Swaps in a nanobody against a death-on-curing toxin

The target is a type II toxin-antitoxin system death-on-curing family toxin from Thermoactinomycetaceae.

Target sequence: MGRDIRYLTVSEIVEIHMMIMRDYGEGEQAGVMFPDRLESASERPKAVFFEKELYPTIWDKAACLLQSIIQEHIFHNGNKRTGLACMEIFLMLNGYQFRMRNGDTEEFIVNIAMSSEYKGKEGVSNMSQVIQSFTIPISLNR

Starting nanobody, numbered sequentially along its chain: DVQLVESGGGLVQPGGSLRLSCAASESIFRSRLMAWYRQGPGEQRELVAVIHRIGFALYADSVKGRFTISRDNAKNMVYLLMSNLRPEDTAVYYCNRDEDDPWGQGTQVTVSS

A model of the two together, with the target as the first chain:
């Protein structure tokens, strides 16, 4: 089905962050640390250069959103868990669910923050492959 | 181990309201997504609403504005509040985390004058 992509807005990303900090924050400071980086992260999945999308697949878009939130230190705290939730909800809004075991997910998210393998544009490509391999469609019943 | 138990269905007049409940085991409920599906007579099962573990929800166009999904993570419960019900909402309603997992018995909703 050729459907338009549903992107997260800045306000939706902040809402997700506040939900995460309420449930998992344990007294740590919530909120936006760098508003300009938040704005950039929300727009990056839509990026076009010479009329071509830089992040053409849903997996590429999910990956670049996740990379931006984790690596750019957008929030005072909770960047890893906020990034994960934003990626999961972005996929959900576009008809997919991310299904990876919790321990493997934690390792993946930590590696995004720390490993050179997940830096830059090549890092987005590497993340996109992982995300695609662990994502399944939400609907279609028997 | 684990069961999904749907409840709260019944016979209601058009325009009425019902609140469905889903009790799930802790292992199923820890999933990132929980959803309500429905299957009308002679129809395929269709997704009605889905909710992320942090509370963010998505709805089928046919129920948007009339249905509200919610979850109580402390009680391992998912709910579907259905308002302004129509005859075409008549179906067996199921909750599940994944269409590939075993289904519960469902709960019948019948909207009839």
């Amino acid at each position: 089905m050729g459907r338009d992509i549903r992107y997260l807005t800045v306000s939706e990303i902040v809402e997700i962050h506040m939900m995460i900090m309420r449930d998992y924050g344990e007294g740590e400071q919530a909120g936006v640390m760098f508003p300009d980086r938040l704005e950039s992260a929300s727009e990056r999945p839509k990026a076009v250069f010479f009329e071509k999308e830089l992040y053409p697949t849903i997996w590429d878009k999910a990956a670049c959103l996740l990379q931006s939130i984790i690596q750019e230190h957008i929030f005072h705290n909770g960047n890893k868990r906020t990034g994960l939730a934003c990626m999961e909800i972005f996929l959900m809004l576009n008809g997919y669910q991310f299904r990876m075991r919790n321990g493997d997910t934690e390792e993946f998210i930590v590696n995004i923050a720390m490993s050179s393998e997940y830096k830059g544009k090549e890092g987005v490509s590497n993340m996109s492959q992982v995300i695609q391999s662990f994502t399944i469609p939400i609907s279609l019943n028997r | 181990d684990v069961q999904l138990v749907e409840s709260g269905g019944g016979l209601v007049q058009p325009g009425g309201s019902l609140r469905l409940s889903c009790a799930a085991s802790e292992s199923i409920f820890r999933s990132r997504l929980m959803a309500w599906y429905r299957q009308g007579p002679g129809e395929q099962r269709e997704l009605v609403a889905v909710i992320h573990r942090i509370g963010f929800a998505l709805y089928a166009d046919s129920v948007k504005g009339r249905f509200t999904i919610s979850r109580d993570n402390a009680k391992n419960m998912v709910y579907l509040l259905m308002s302004n019900l129509r005859p075409e909402d008549t179906a067996v309603y199921y909750c599940n985390r994944d269409e590939d997992d075993p289904w519960g018995q469902g709960t019948q909703v019948t909207v009839s004058s």

All structures and binding effects described here are computed, not measured.

1. Problem: Evaluate binder Leu33 to Asp: is the variant predicted to be a better binder, a worse binder, or equivalent? Solution: Equivalent, so the starting design remains the incumbent, the best so far. In CDR1, Leu33 rests against target Met92 and Gln97, which the shorter, charged Asp only grazes. Binder Arg32 also loses its salt bridge to target Glu88. These contacts appear to be dispensable.

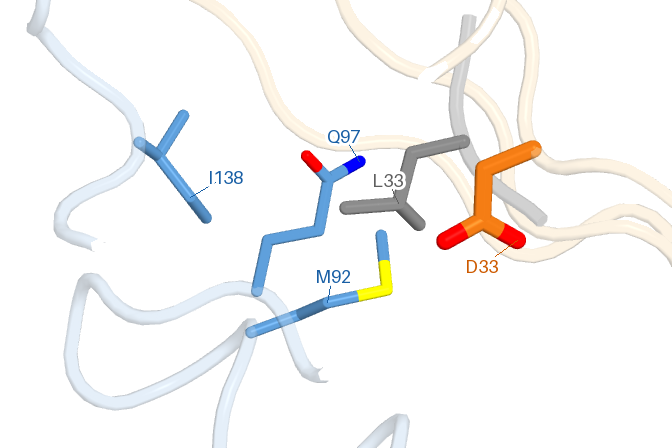
Leu33 to Asp, with the old side chain gray, the new one orange, and target Met92, Gln97 and Ile138 blue. Each close-up shows one of several predicted models, with close polar atoms joined by dashes; only those that persist from model to model count as bonds in the text.

2. Problem: Does Leu58 to Val weaken the modelled interaction between binder and target? Solution: No, it is essentially unaffected, and the incumbent stays. Leu58, in CDR2, lies against target Met92, and Val touches both Met92 and Leu93. Binder Arg53 trades its salt bridge with target Glu88 for a hydrogen bond to Tyr24. One aliphatic side chain seems to serve as well as the other.

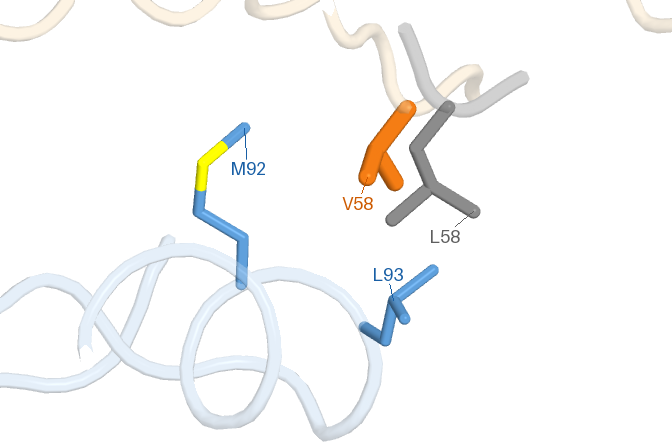
Leu58 to Val beside target Met92 and Leu93.

3. Problem: With the Phe56 to Arg variant, is the binder expected to become less sticky toward the target? Solution: Yes, less sticky, and the swap is dropped. The CDR2 ring of Phe56 sits on target Ile89 and Leu93. The variant has no reliable pose, so its contacts are unknown, but a flexible, charged chain is probably a poor substitute on these hydrophobic helix residues.

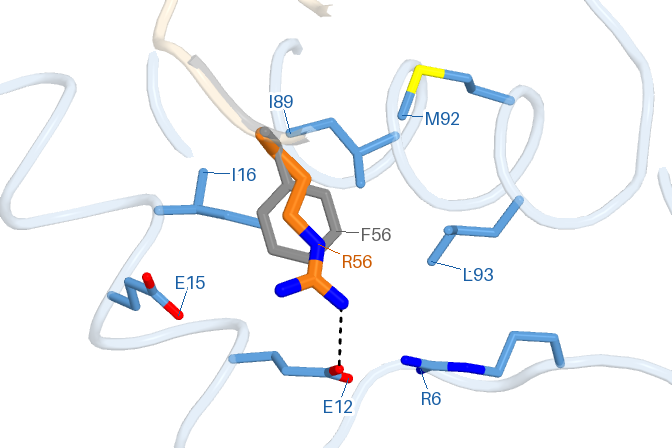
Phe56 to Arg among target residues including Glu12, Glu15, Ile16, Ile89 and Leu93.

4. Problem: Evaluate Ile54 to Arg: better, worse or equivalent in predicted binding? Solution: Much worse, so the incumbent holds. Ile54, also in CDR2, nestles against target Ile16, Met19 and Ile89. With Arg, no dependable placement of the binder emerges. The likely cost is pushing a long, charged group into a greasy patch that suits a compact hydrocarbon.

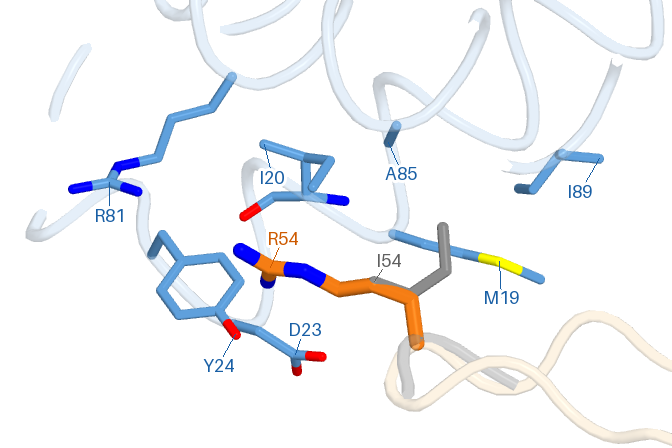
Ile54 to Arg, overlaid on the earlier design's pose, near target Met19, Ile20, Asp23, Tyr24 and Ile89.

5. Problem: Is Phe56 to Leu predicted to weaken the interaction? Solution: Yes, it weakens it greatly, and Phe stays. Leu offers hydrophobic surface, as Phe does to target Ile89 and Leu93, yet the variant's pose is too uncertain to read. Greasiness alone appears insufficient here, and the broad, flat shape of the ring may matter.

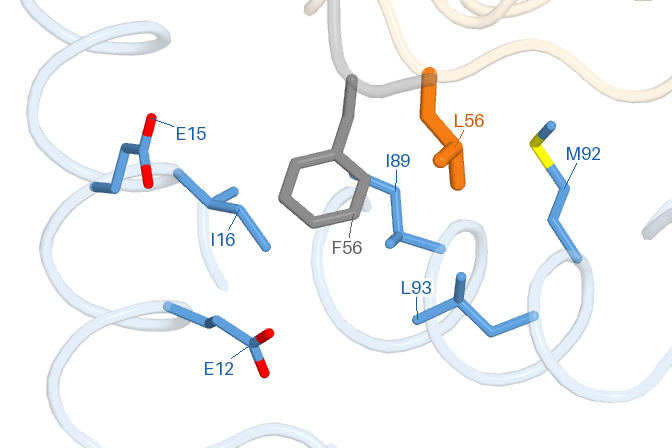
Phe56 to Leu with target Glu12, Glu15, Ile16, Ile89, Met92 and Leu93.

6. Problem: With Leu58 to Asp, does the modelled binder become less sticky? Solution: No, it becomes far stickier, and this variant is the new incumbent. Leu touches target Met92, whereas Asp touches Leu93. In the binder's framework, Tyr37 gains a hydrogen bond to the backbone of target Ile138, and Leu47 shifts from Ser139 to Ile138. The backbone of binder Ile54 bonds to target Arg22, while binder Arg53 loses its salt bridge to Glu88. Asp forms no salt bridge itself, so the benefit may come from how the whole nanobody settles.

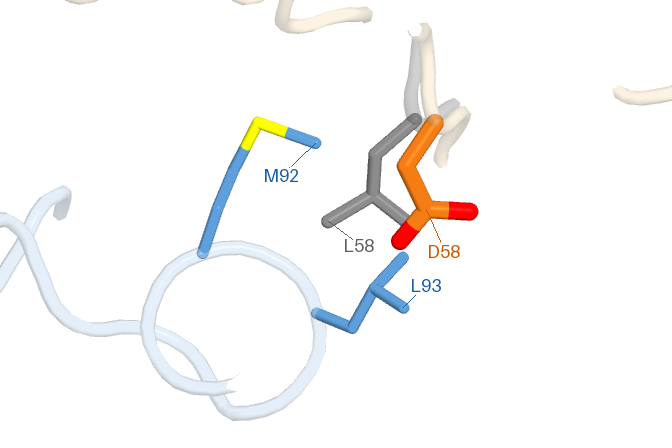
Leu58 to Asp next to target Met92 and Leu93.

7. Problem: Evaluate Leu33 to Lys: is a better, worse or equivalent binder expected? Solution: A far worse binder, and the swap is discarded. In the incumbent, Leu33 meets target Met92, Gln97 and Ile138, but Lys keeps only Gln97. The hydrogen bond from binder Ile54 to target Arg22 goes too, and salt bridges gained elsewhere do not compensate. Since Asp is tolerated despite little contact, the long, positive side chain is a likelier culprit than lost packing.

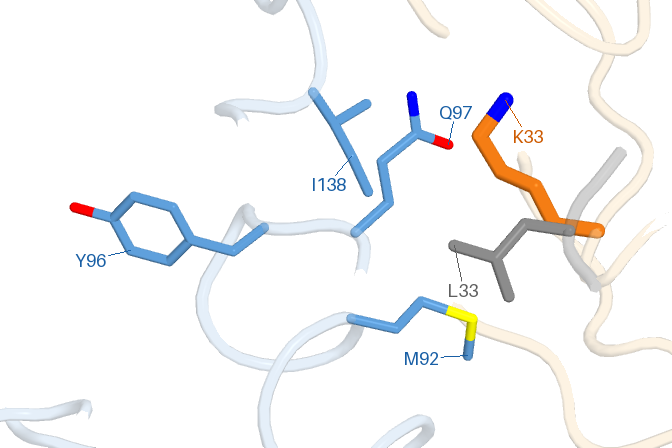
Leu33 to Lys with target Met92, Tyr96, Gln97 and Ile138.

8. Problem: Does Ile54 to Glu weaken the computed interaction? Solution: Yes, severely, so Ile is retained. Ile54 now contacts target Ile16, Met19, Ile20 and Ile89, and its backbone bonds to Arg22. Glu keeps only Ile20 and brings its negative charge close to target Asp23. Binder Tyr37 also loses its bond to target Ile138. With both Arg and Glu faring badly, this site appears to need a nonpolar occupant.

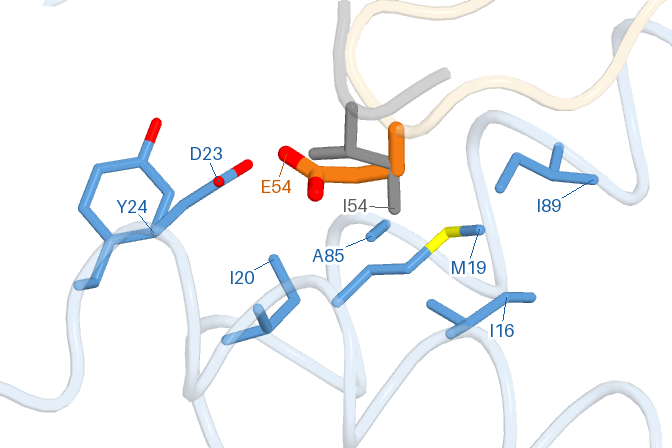
Ile54 to Glu amid target Ile16, Met19, Ile20, Asp23 and Ile89.

9. Problem: Is the Phe56 to Trp variant predicted to be less sticky toward the target? Solution: Yes, less sticky, and the incumbent is unchanged. Phe56 here spans target Glu12, Glu15, Ile16, Ile89 and Leu93. The larger ring reaches Met19 but gives up Leu93, and nearby binder Ile54 loses touch with target Ile20 and Arg22. Trp may crowd the loop, suggesting that the site favors Phe's size as well as its aromatic ring.

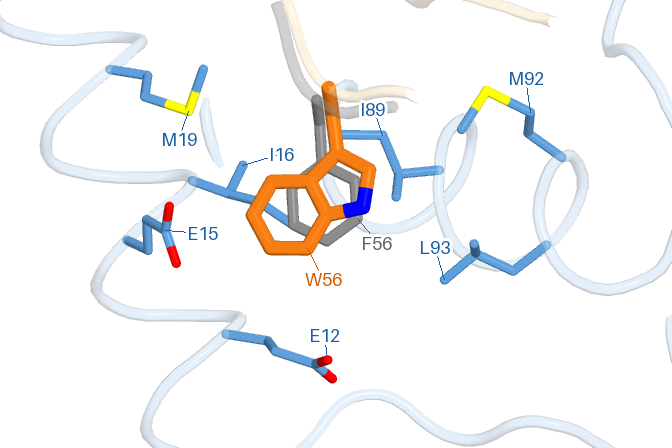
Phe56 to Trp against target Glu12, Glu15, Ile16, Met19, Ile89 and Leu93.

10. Problem: Evaluate Leu33 to Ala: does it model as better, worse or equivalent? Solution: Equivalent, and Leu is kept. Of Leu's packing on target Met92, Gln97 and Ile138, Ala preserves Met92, adding a hydrogen bond from its backbone to Gln97. Binder Arg32 moves from target Glu88 toward Gln97 and Arg99. As with Asp, a shorter side chain seems to cost little.

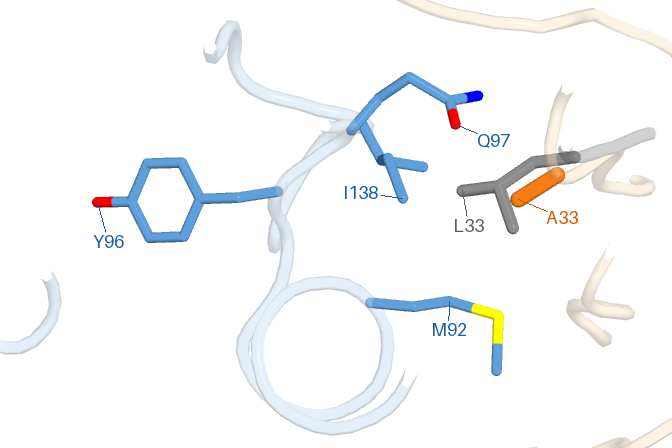
Leu33 to Ala near target Met92, Tyr96, Gln97 and Ile138.

11. Problem: Is binder Arg97 to Gln expected to weaken the interaction? Solution: No, it is essentially unaffected, so the incumbent stands. This CDR3 arginine makes a backbone hydrogen bond to target Gln97, but lies near the like charge of target Arg99. The neutral replacement merely brushes those residues. Relief from repulsion may be offset by the lost bond.

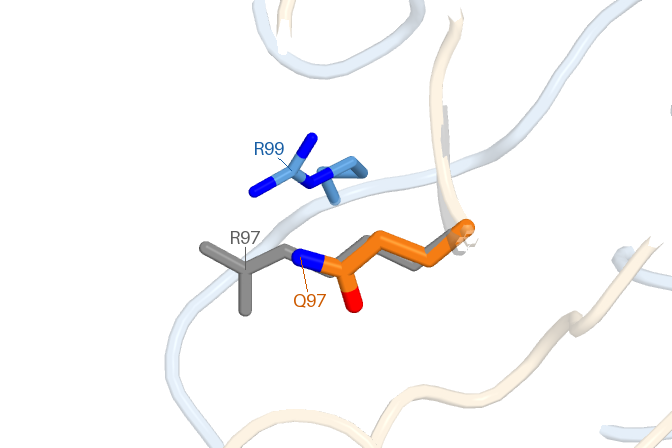
Binder Arg97 to Gln beside target Arg99.

12. Problem: With binder Arg97 to Met, does predicted stickiness fall? Solution: No, the binder becomes stickier, and this variant takes over as the incumbent. Met sheds the repulsion from target Arg99 and the backbone bond to target Gln97, which it only skims. Binder His52 gains packing on target Glu88 and Met92, while binder Arg32 leaves Glu88 and approaches Arg99. Gln also removes the charge, so that alone cannot account for the gain, and the contacts do not settle why Met does better.

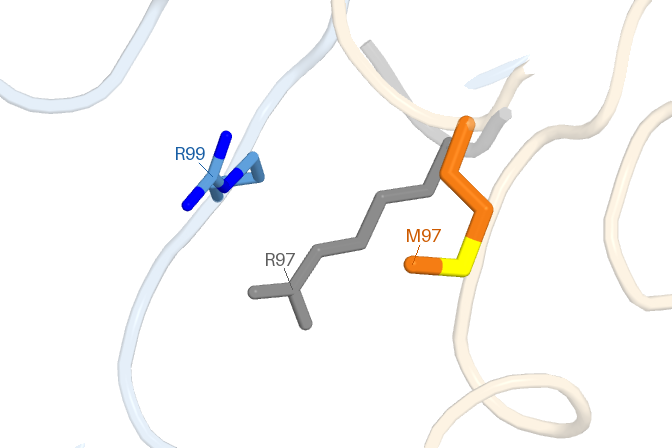
Binder Arg97 to Met beside target Arg99.

13. Problem: Evaluate Asp58 to Phe: better, worse or equivalent in computed binding? Solution: Worse, and Asp stays. Both side chains touch target Leu93, so the ring finds no new partner. Binder Tyr37 loses its hydrogen bond to the target Ile138 backbone, and binder Glu99 comes away from target Leu140. The swap may disturb how the nanobody sits against this target loop.

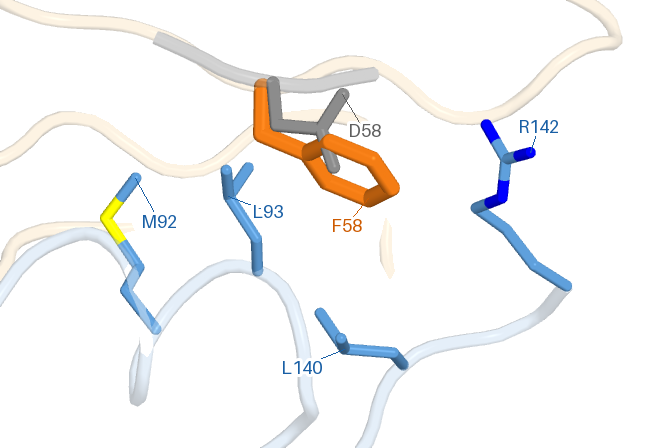
Asp58 to Phe with target Met92, Leu93, Leu140 and Arg142.

14. Problem: Does His52 to Arg weaken the interaction, as modelled? Solution: Yes, drastically, and the swap is rejected. His52, in CDR2, fits against target Ala85, Glu88, Ile89 and Met92 and hydrogen-bonds to Glu88. Arg could in principle pair with that glutamate, but the variant yields no trustworthy pose. The compact ring probably combines packing and bonding in a space that Arg cannot fit.

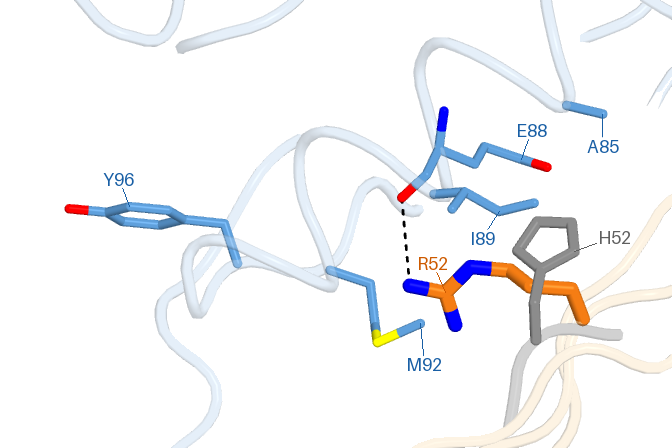
His52 to Arg facing target Ala85, Glu88, Ile89, Met92 and Tyr96.

15. Problem: With the Leu33 to Arg variant, is the binder predicted to become less sticky? Solution: Yes, far less sticky, so the incumbent remains. Arg keeps Leu's contacts with target Met92 and Ile138 and adds Gln97, so the contacts do not explain the drop. Set beside the results for Lys, Ala and Asp, it suggests that a long, positively charged residue is unwelcome here.

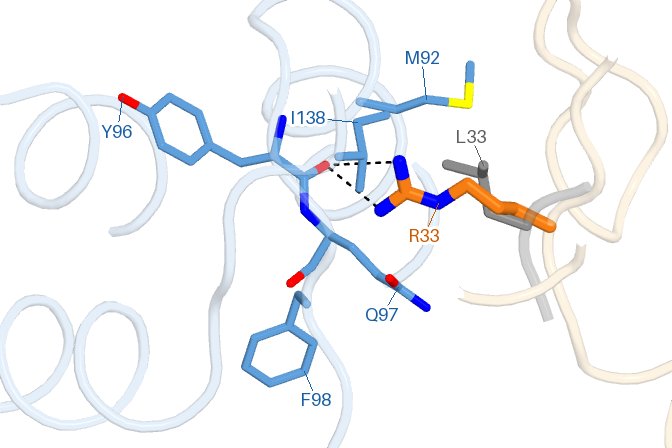
Leu33 to Arg with target Met92, Tyr96, Gln97, Phe98 and Ile138.

16. Problem: Evaluate binder Asp100 to Asn: is the prediction better, worse or equivalent? Solution: Better, making this variant the incumbent. Asp100, in CDR3, has no consistent contact with the target, and Asn only grazes target Leu140. Binder Leu47 gains packing on target Ile138, and binder Arg32 on target Arg99. Removing a charge from the acidic CDR3 may help the interface settle, though any such effect looks indirect.

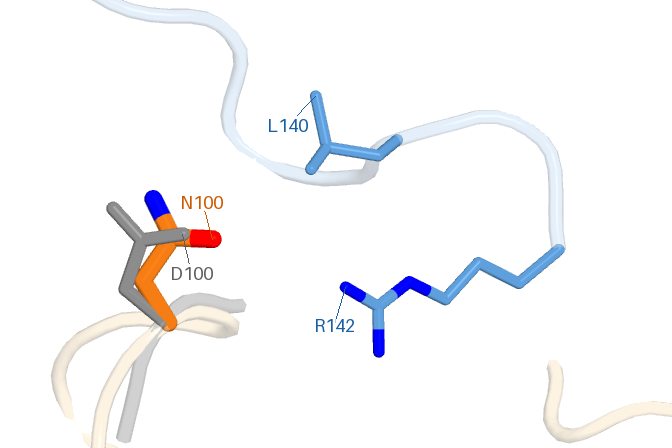
Asp100 to Asn near target Leu140 and Arg142.

17. Problem: Is Asp58 to Val predicted to weaken the interaction? Solution: Yes, by a wide margin, and Asp is retained. Val adds target Met92 to Asp's contact with Leu93. However, binder Tyr37 and Leu47 both let go of target Ile138, and binder Phe56 loses Leu93. Leu, Val and Phe all trail Asp and all lack the Tyr37 hydrogen bond, which suggests that overall seating matters more than local hydrophobic contact.

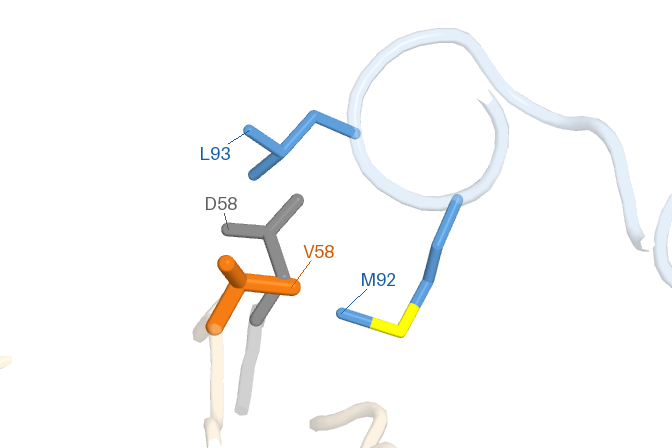
Asp58 to Val alongside target Met92 and Leu93.

The best design overall carries Leu58 to Asp, Arg97 to Met and Asp100 to Asn. It is predicted to bind far better than the starting nanobody, with a confidently modelled interface.

Final sequence: DVQLVESGGGLVQPGGSLRLSCAASESIFRSRLMAWYRQGPGEQRELVAVIHRIGFADYADSVKGRFTISRDNAKNMVYLLMSNLRPEDTAVYYCNMDENDPWGQGTQVTVSS

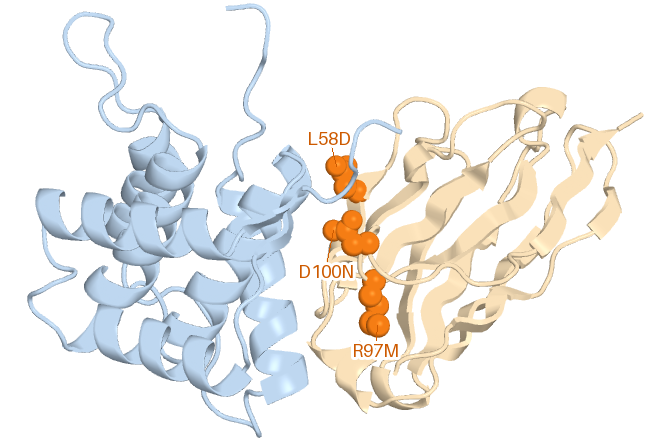
The whole final complex, with the target pale blue, the binder pale orange, and side chains that differ from the start as orange spheres.

The predictions favor a binder whose CDR2 fits closely against the target's helices. Position 54 wants a nonpolar residue such as Ile on target Ile16, Met19, Ile20 and Ile89, and takes neither Arg nor Glu. Position 56, over target Ile16, Ile89 and Leu93, prefers Phe to Leu, Trp or Arg. At 52, compact His packs on target Ile89 and Met92 and bonds to Glu88, and Arg is best avoided. At 58, Asp outperforms every hydrophobic residue tried, apparently by helping binder Tyr37 and Leu47 engage target Ile138.

Around this core, binder position 33 accepts Leu, Ala or Asp, but not Lys or Arg. In the binder's CDR3, the predictions favor Met at 97 and Asn at 100, though neither makes much direct contact. The final model also pairs binder Arg53 with target Glu88 and binder Asp98 with target Arg99, and sets binder Glu99 against target Leu140, but no swap tests those binder positions. Above all, the predictions favor keeping His52, Ile54, Phe56 and Asp58 together and keeping long, positive side chains out of positions 33, 52, 54 and 56.